Scientist: The target is a response regulator from Sphingobacteriaceae, possibly a single domain of it.

Target sequence: MAKRILILDDDKDILYFCSIISEELGLEVETSNTTEDIVSQVQAKSPDIILLDNWMPGPGGLKSIALLKGDVRFKHIPIIFFSANNDFDKIAQNSQADVYLKKPFDVTELEQVILKQLNL

Starting binder: MSEYELRRKIVQALREARRNLGGGGSLKVDFHRDEEENVLYIRLYDADDPDRIVEYLPFPLAN

Co-folded model of the target and the binder:
Amino acid sequence: MAKRILILDDDKDILYFCSIISEELGLEVETSNTTEDIVSQVQAKSPDIILLDNWMPGPGGLKSIALLKGDVRFKHIPIIFFSANNDFDKIAQNSQADVYLKKPFDVTELEQVILKQLNL
Amino acid sequence: MSEYELRRKIVQALREARRNLGGGGSLKVDFHRDEEENVLYIRLYDADDPDRIVEYLPFPLAN
């Protein structure tokens, strides 16, 4: 049974590259360039794992994490949090994300985190 | 170049970069888009030696 990843980033190059990585891992991929209506997007797309950037249109990464983790239907979905923000460590420590990665990211680390969070 | 061909080249470049690092190295990626030339530059580099670029891949964008 193929697992599904939802990748949210407004950087087209990140979306494309991470989609390739995820497809090479055998995942089904959904992408979005906005966090607007994030709960509705997750409900519609039914991801098993979410890769989420902080700097996006809509409520943004941190608020999106809080919305999803506060929803009993979706709080179980692992969230990998991306950011290049200078205050990233403070932001990540105050978030409910399951894993965080800094940009520029380590490709092997991203793959290992995805597989670990999905028990693959 | 089609999107399929670009994908294949990216996958191939990732595999070659990992081999060049000896399998135990840490490979980072960043991107630079040249809007005037419609080219995506992908830099694959050694996380332990950022001045050592493992691969530098200019990919003309089809769209």

Colleague: All structures and binding outcomes here are computed predictions, with no experiment behind them.

Scientist: The first trial makes K28→M and F31→V in the binder's first strand. What happens?

Colleague: It is predicted to bind more tightly. Methionine keeps the lysine's contact with target D106 and also reaches F105. Valine stays against target D13 and F17 but gives up I14, while binder I42, on the second strand, now meets F17. A smaller residue at 31 may let the sheet settle closer, though either mutation could be responsible. Both enter the incumbent, our best design so far.

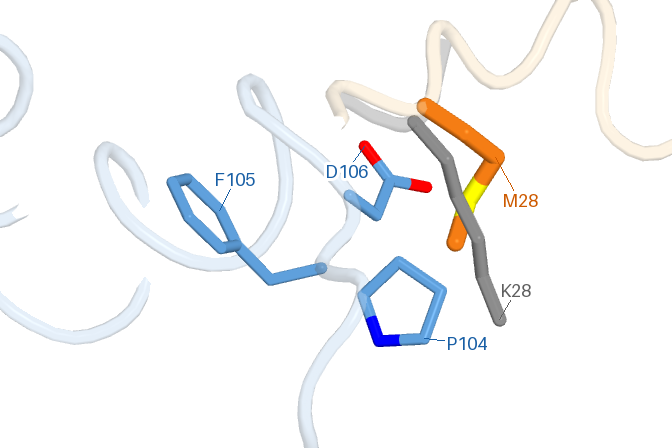
K28→M beside target P104, F105 and D106, with the old side chain gray, the new one orange and target residues blue. Each close-up shows one of several predicted models, with close polar atoms joined by dashes; some don't hold up in repeat predictions, and the text doesn't count them.

Scientist: What about E3→R in the binder's first helix, with R33→A in its first strand?

Colleague: The predicted effect is strongly negative, and the binder has no reliable placement. In the incumbent, E3 touches target Y16 and makes a backbone hydrogen bond with it. R33 forms a salt bridge with target D13, despite lying near the positive K12. Alanine cannot make that bridge, a plausible cost that we cannot separate from the change at 3.

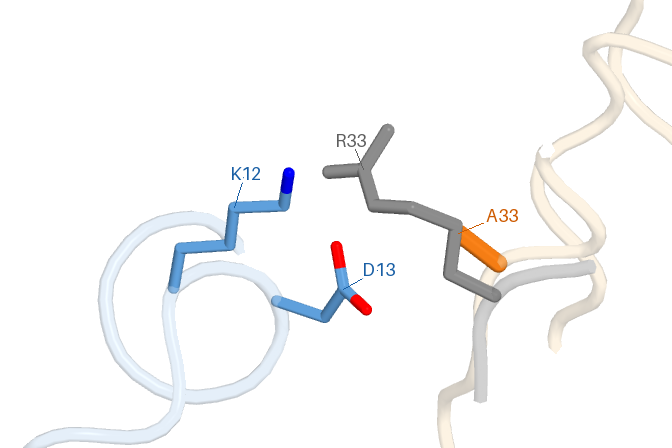
R33→A with target K12 and D13.

Scientist: Next come R18→N in the helix and L27→N in the first strand.

Colleague: These are expected to hurt badly, leaving no trustworthy model of the complex. Binder R18 pairs with target E111, and asparagine lacks both its reach and its charge. Binder L27 makes a backbone hydrogen bond with target V107. Asparagine could make that too in principle, but it favors strands less and may unsettle this one.

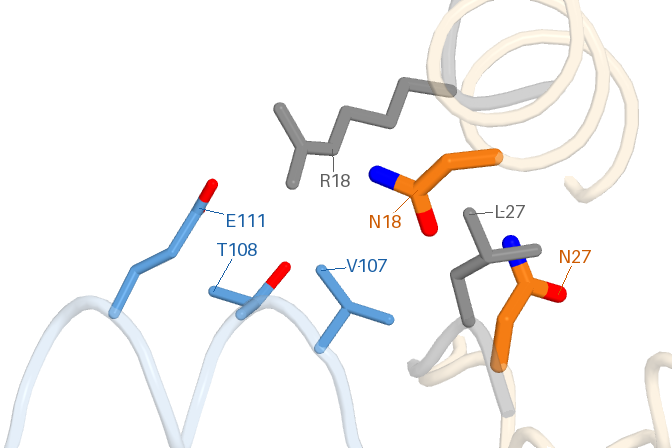
L27→N and R18→N with target V107, T108 and E111.

Scientist: How does the binder fare with V29→A and D30→E in that strand, plus A62→Q in its tail?

Colleague: It is predicted to bind more tightly, and all three are carried forward. Alanine loses the valine's contact with target V107 but keeps F17 and F105, including the backbone hydrogen bond to F105. The longer glutamate reaches target P104, where aspartate has no lasting contact. Position 62 stays off the interface. A closer fit along the strand could explain the gain, but no mutation is tested alone.

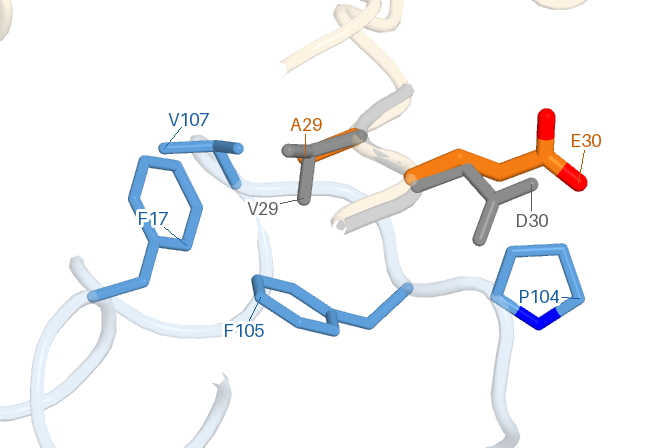
V29→A and D30→E with target F17, P104, F105 and V107.

Scientist: And L14→G and R15→Q in the helix, together with R33→Q?

Colleague: The design is predicted to bind far more weakly, and its position on the target becomes uncertain. Glycine removes the side chain that rests against target F17 and tends to destabilize helices. The glutamines remove the charges behind the salt bridges from binder R15 to target E24 and from binder R33 to target D13. Any of these losses could matter.

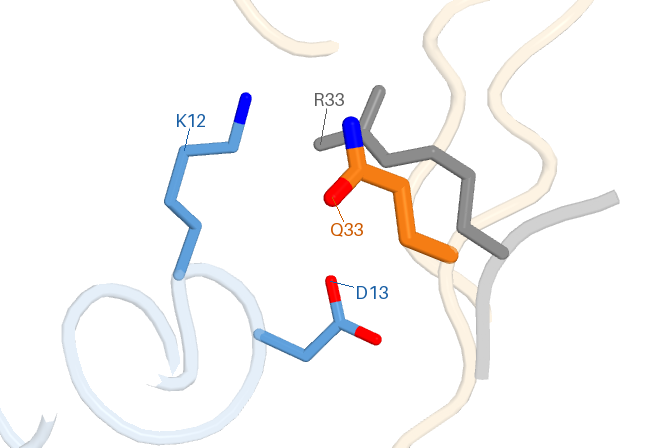
R33→Q with target K12 and D13.

Scientist: Suppose the binder takes two aromatics, R7→Y in the helix and L27→W in the strand.

Colleague: The predicted effect is sharply negative, and the binder shifts. R7 lies against target I20 and pairs with E23 and E24, whereas tyrosine sits by Y16 and F17 and hydrogen bonds to D13. Tryptophan only grazes target F105 and D106, without the backbone bond to V107. Binder Y4 picks up target Y16, I20 and E23, but binder L6, I10 and V11 lose Y16, I20 and E24 respectively. The new contacts apparently cannot replace the original arrangement.

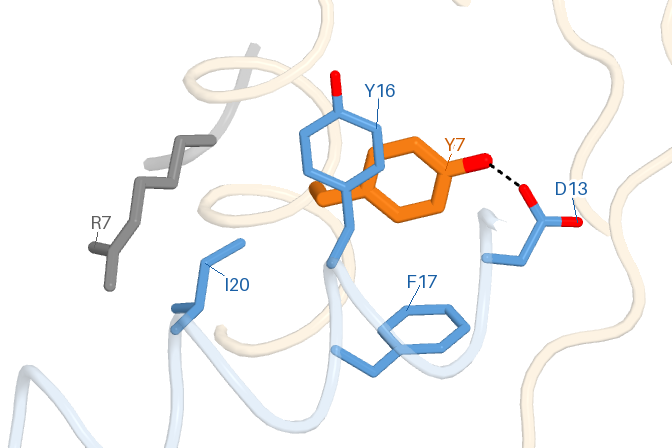
R7→Y with target D13, Y16, F17 and I20, the old binder laid onto the new pose.

Scientist: What do L14→V and R18→Y do alongside L40→P in the binder's second strand?

Colleague: They are expected to hurt. Valine still touches target F17, and proline still touches D13. Tyrosine trades the salt bridge with target E111 for hydrogen bonding to T108. Binder V31 gains target I14 and binder F59 gains Y16, while R33 fits less closely against D13. The lost charge pair may be costly, as may proline, which lacks the backbone hydrogen that strands use to pair.

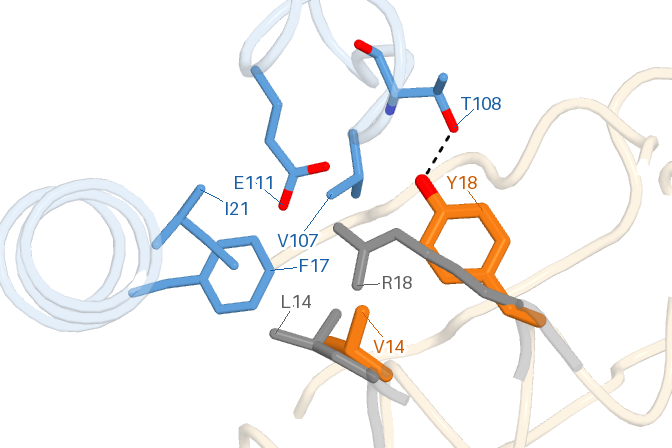
R18→Y and L14→V with target F17, I21, V107, T108 and E111.

Scientist: Now take E3→V, L6→W and L14→V, all in the binder's helix.

Colleague: Binding is predicted to be much weaker, with no dependable docking. In the incumbent, E3 only brushes target Y16, L6 rests against it, and L14 meets F17. Tryptophan may crowd Y16, and two added valines may weaken the helix. L14→V keeps its contact in the previous trial, so it probably does not explain this alone.

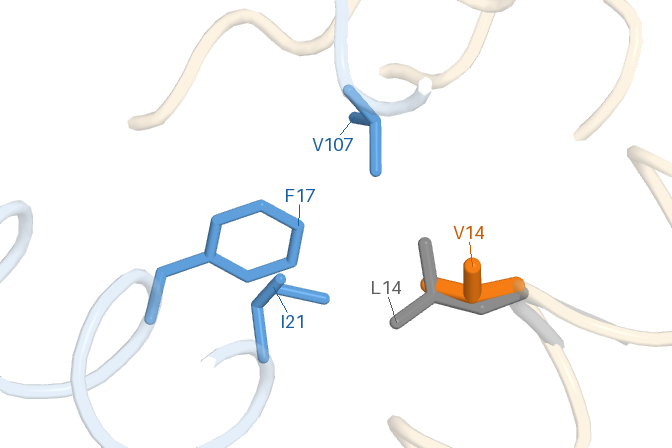
L14→V with target F17, I21 and V107.

Scientist: What comes of V54→L and F59→L in the binder's third strand?

Colleague: The predicted effect is positive, so both join the incumbent. Neither position holds a steady contact with the target before or after. Elsewhere, binder L27 now nestles against target V107. A subtle adjustment of the binder's fold is possible, but the contacts do not directly explain the gain.

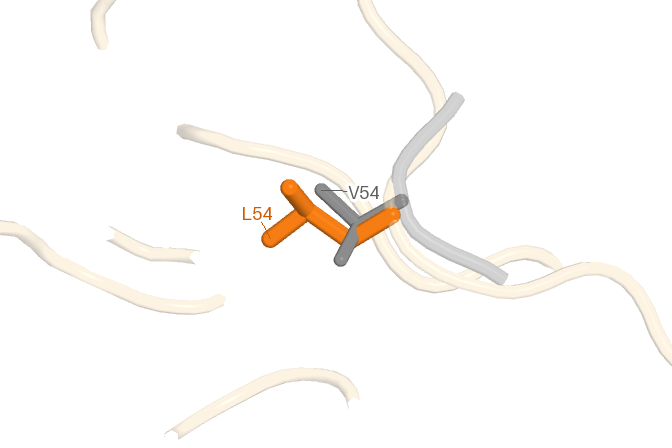
V54→L, with no target residue close enough to draw.

Scientist: Back in the helix, how do E3→Q and R7→F compare?

Colleague: This design is predicted to bind more weakly. Glutamine makes only faint contact with target Y16. Phenylalanine preserves the arginine's contact with target I20 and its backbone hydrogen bond to Y16, but cannot form the salt bridges to E23 and E24. Both aromatics tried at 7 give up those bridges, which suggests that charge matters here, although neither is tested alone.

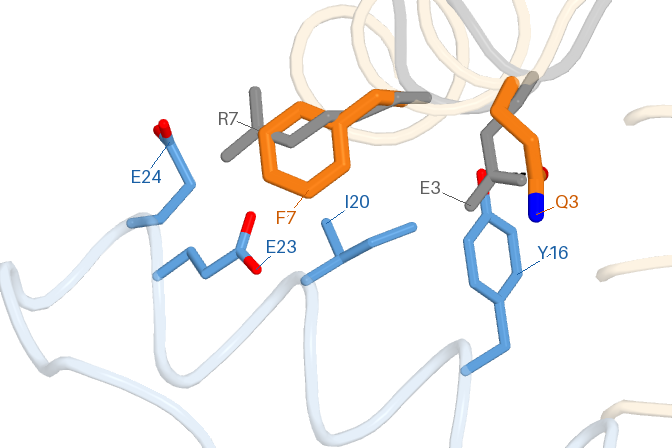
R7→F and E3→Q with target Y16, I20, E23 and E24.

Scientist: And E3→G with S26→P, in the loop before the binder's first strand?

Colleague: That pair is expected to hurt. Glycine retains little of the contact with target Y16. Proline still lies against target D106, but loses the hydrogen bond that serine makes to it. A small polar donor probably suits this aspartate better, though glycine may also loosen the start of the helix.

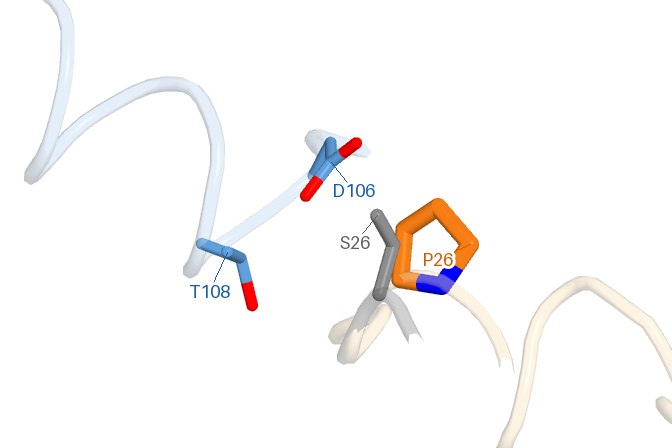
S26→P with target D106 and T108.

Scientist: Consider E3→I and I10→L, both in the helix.

Colleague: The predicted effect is heavily negative. Isoleucine at 3 hardly reaches target Y16, while leucine at 10 touches the same target residues as before: Y16, F17 and I20. The contacts do not account for so large a drop. Leucine's different branching may fit this hydrophobic patch poorly, but that is only an inference.

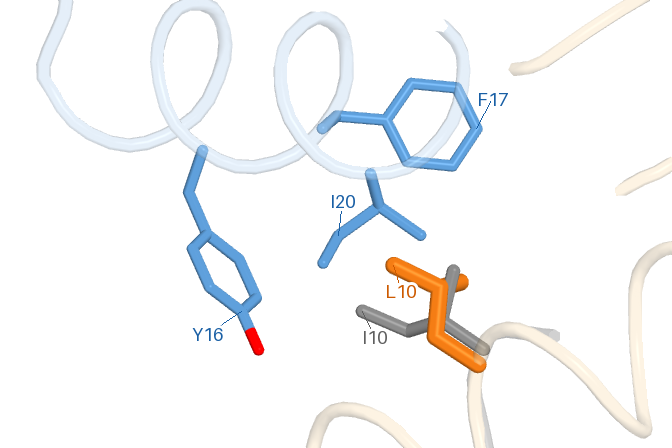
I10→L with target Y16, F17 and I20.

Scientist: What happens to the binder with L14→F and L27→A?

Colleague: It is predicted to bind far more weakly. Phenylalanine loses the leucine's contact with target F17 and merely skims V107. Alanine keeps the backbone bond to target V107, but loses the close fit against it and a backbone hydrogen bond to T108. Leucine's size may suit both places, with the ring too bulky and alanine too short.

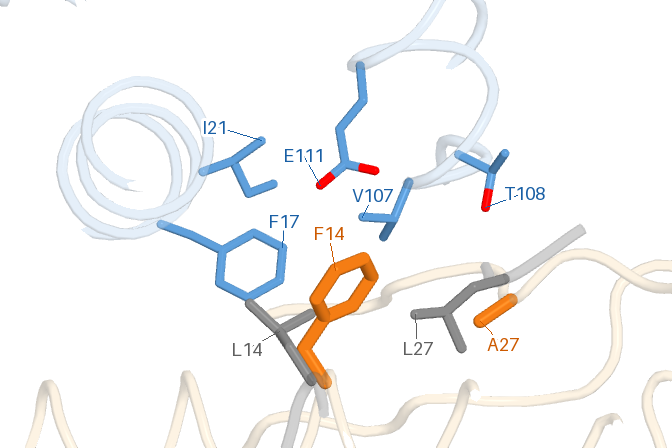
L27→A and L14→F with target F17, I21, V107, T108 and E111.

Scientist: How about L6→V in the helix and E35→Y in the loop after the first strand?

Colleague: These are expected to help, and both pass into the incumbent. Valine maintains the contact with target Y16, although binder E3 loses its own. Tyrosine lightly touches target K12 and D13, where glutamate has no steady contact. Removing a negative charge near D13 might help, but these small changes leave the cause unclear.

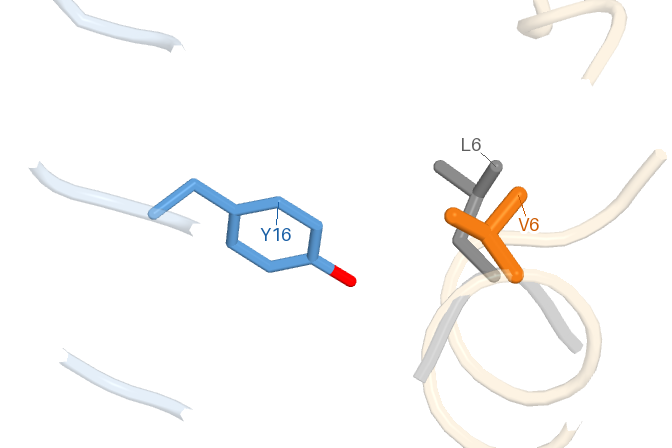
L6→V with target Y16.

Scientist: What is the outcome of L27→R and A29→H in the binder's first strand?

Colleague: The predicted effect is severely negative, and no convincing bound arrangement emerges. In the incumbent, these positions make backbone hydrogen bonds with target V107 and F105, and their side chains lie against V107, F17 and F105. Arginine would put charge beside a hydrophobic residue, and histidine may overfill a space that accepts alanine or valine. Either could disrupt the backbone pairing.

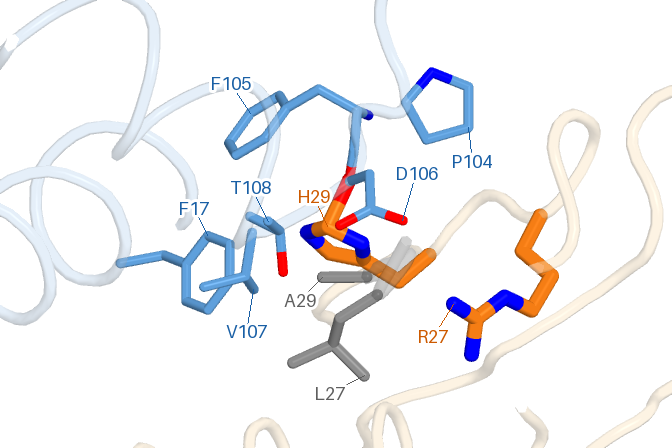
A29→H and L27→R with target F17, P104, F105, D106, V107 and T108.

Scientist: And G22→P in a binder loop, with P58→A in the third strand?

Colleague: Predicted binding is essentially unchanged. Neither position has a lasting target contact with the old or new residue, which fits a neutral result. The incumbent stays as it is.

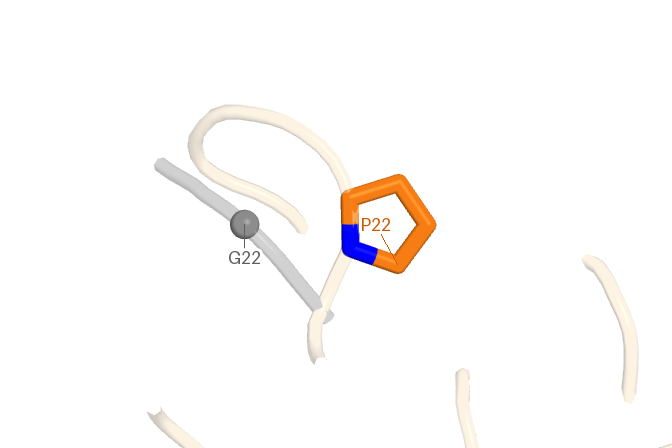
G22→P, with no target residue near enough to show.

Scientist: Which design is best overall?

Colleague: The one carrying L6→V, K28→M, V29→A, D30→E, F31→V, E35→Y, V54→L, F59→L and A62→Q. It has a confidently modelled interface and is predicted to bind far more tightly than the start.

Final binder: MSEYEVRRKIVQALREARRNLGGGGSLMAEVHRDYEENVLYIRLYDADDPDRILEYLPLPLQN

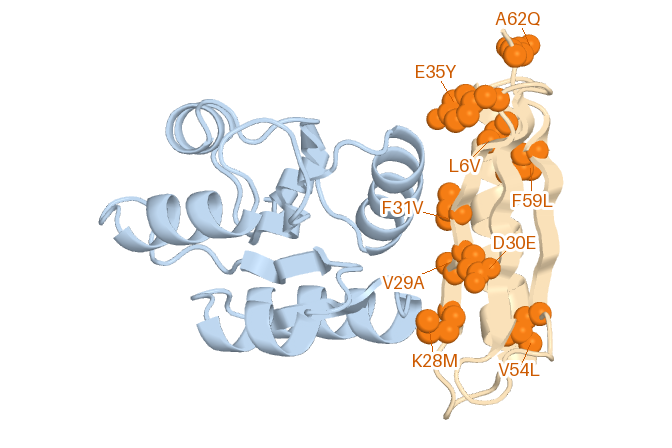
The whole final complex, with the target pale blue, the binder pale orange and side chains that differ from the start as orange spheres.

Scientist: So what does this target want from a binder?

Colleague: The predictions favor a helix and a sheet that together cover the target's hydrophobic patch at Y16, F17 and I20. Medium aliphatic side chains do this from the helix: binder V6, I10 and L14. From the sheet, binder A29, V31 and I42 meet target F17. Binder L27 and A29 pair their backbones with target V107 and F105, supported by M28 against P104, F105 and D106, and by S26 hydrogen bonding to D106.

Around that core, the predictions favor long, positive side chains facing the target's acids: binder R7 with E23, R15 with E24, R18 with E111 and R33 with D13.

They disfavor designs that remove those arginines, replace I10, L14 or L27, put bulky rings at 6 or 29, or put proline at 26 or 40. Since every trial combines mutations, these preferences are inferred from groups of changes, and no single residue's contribution is established.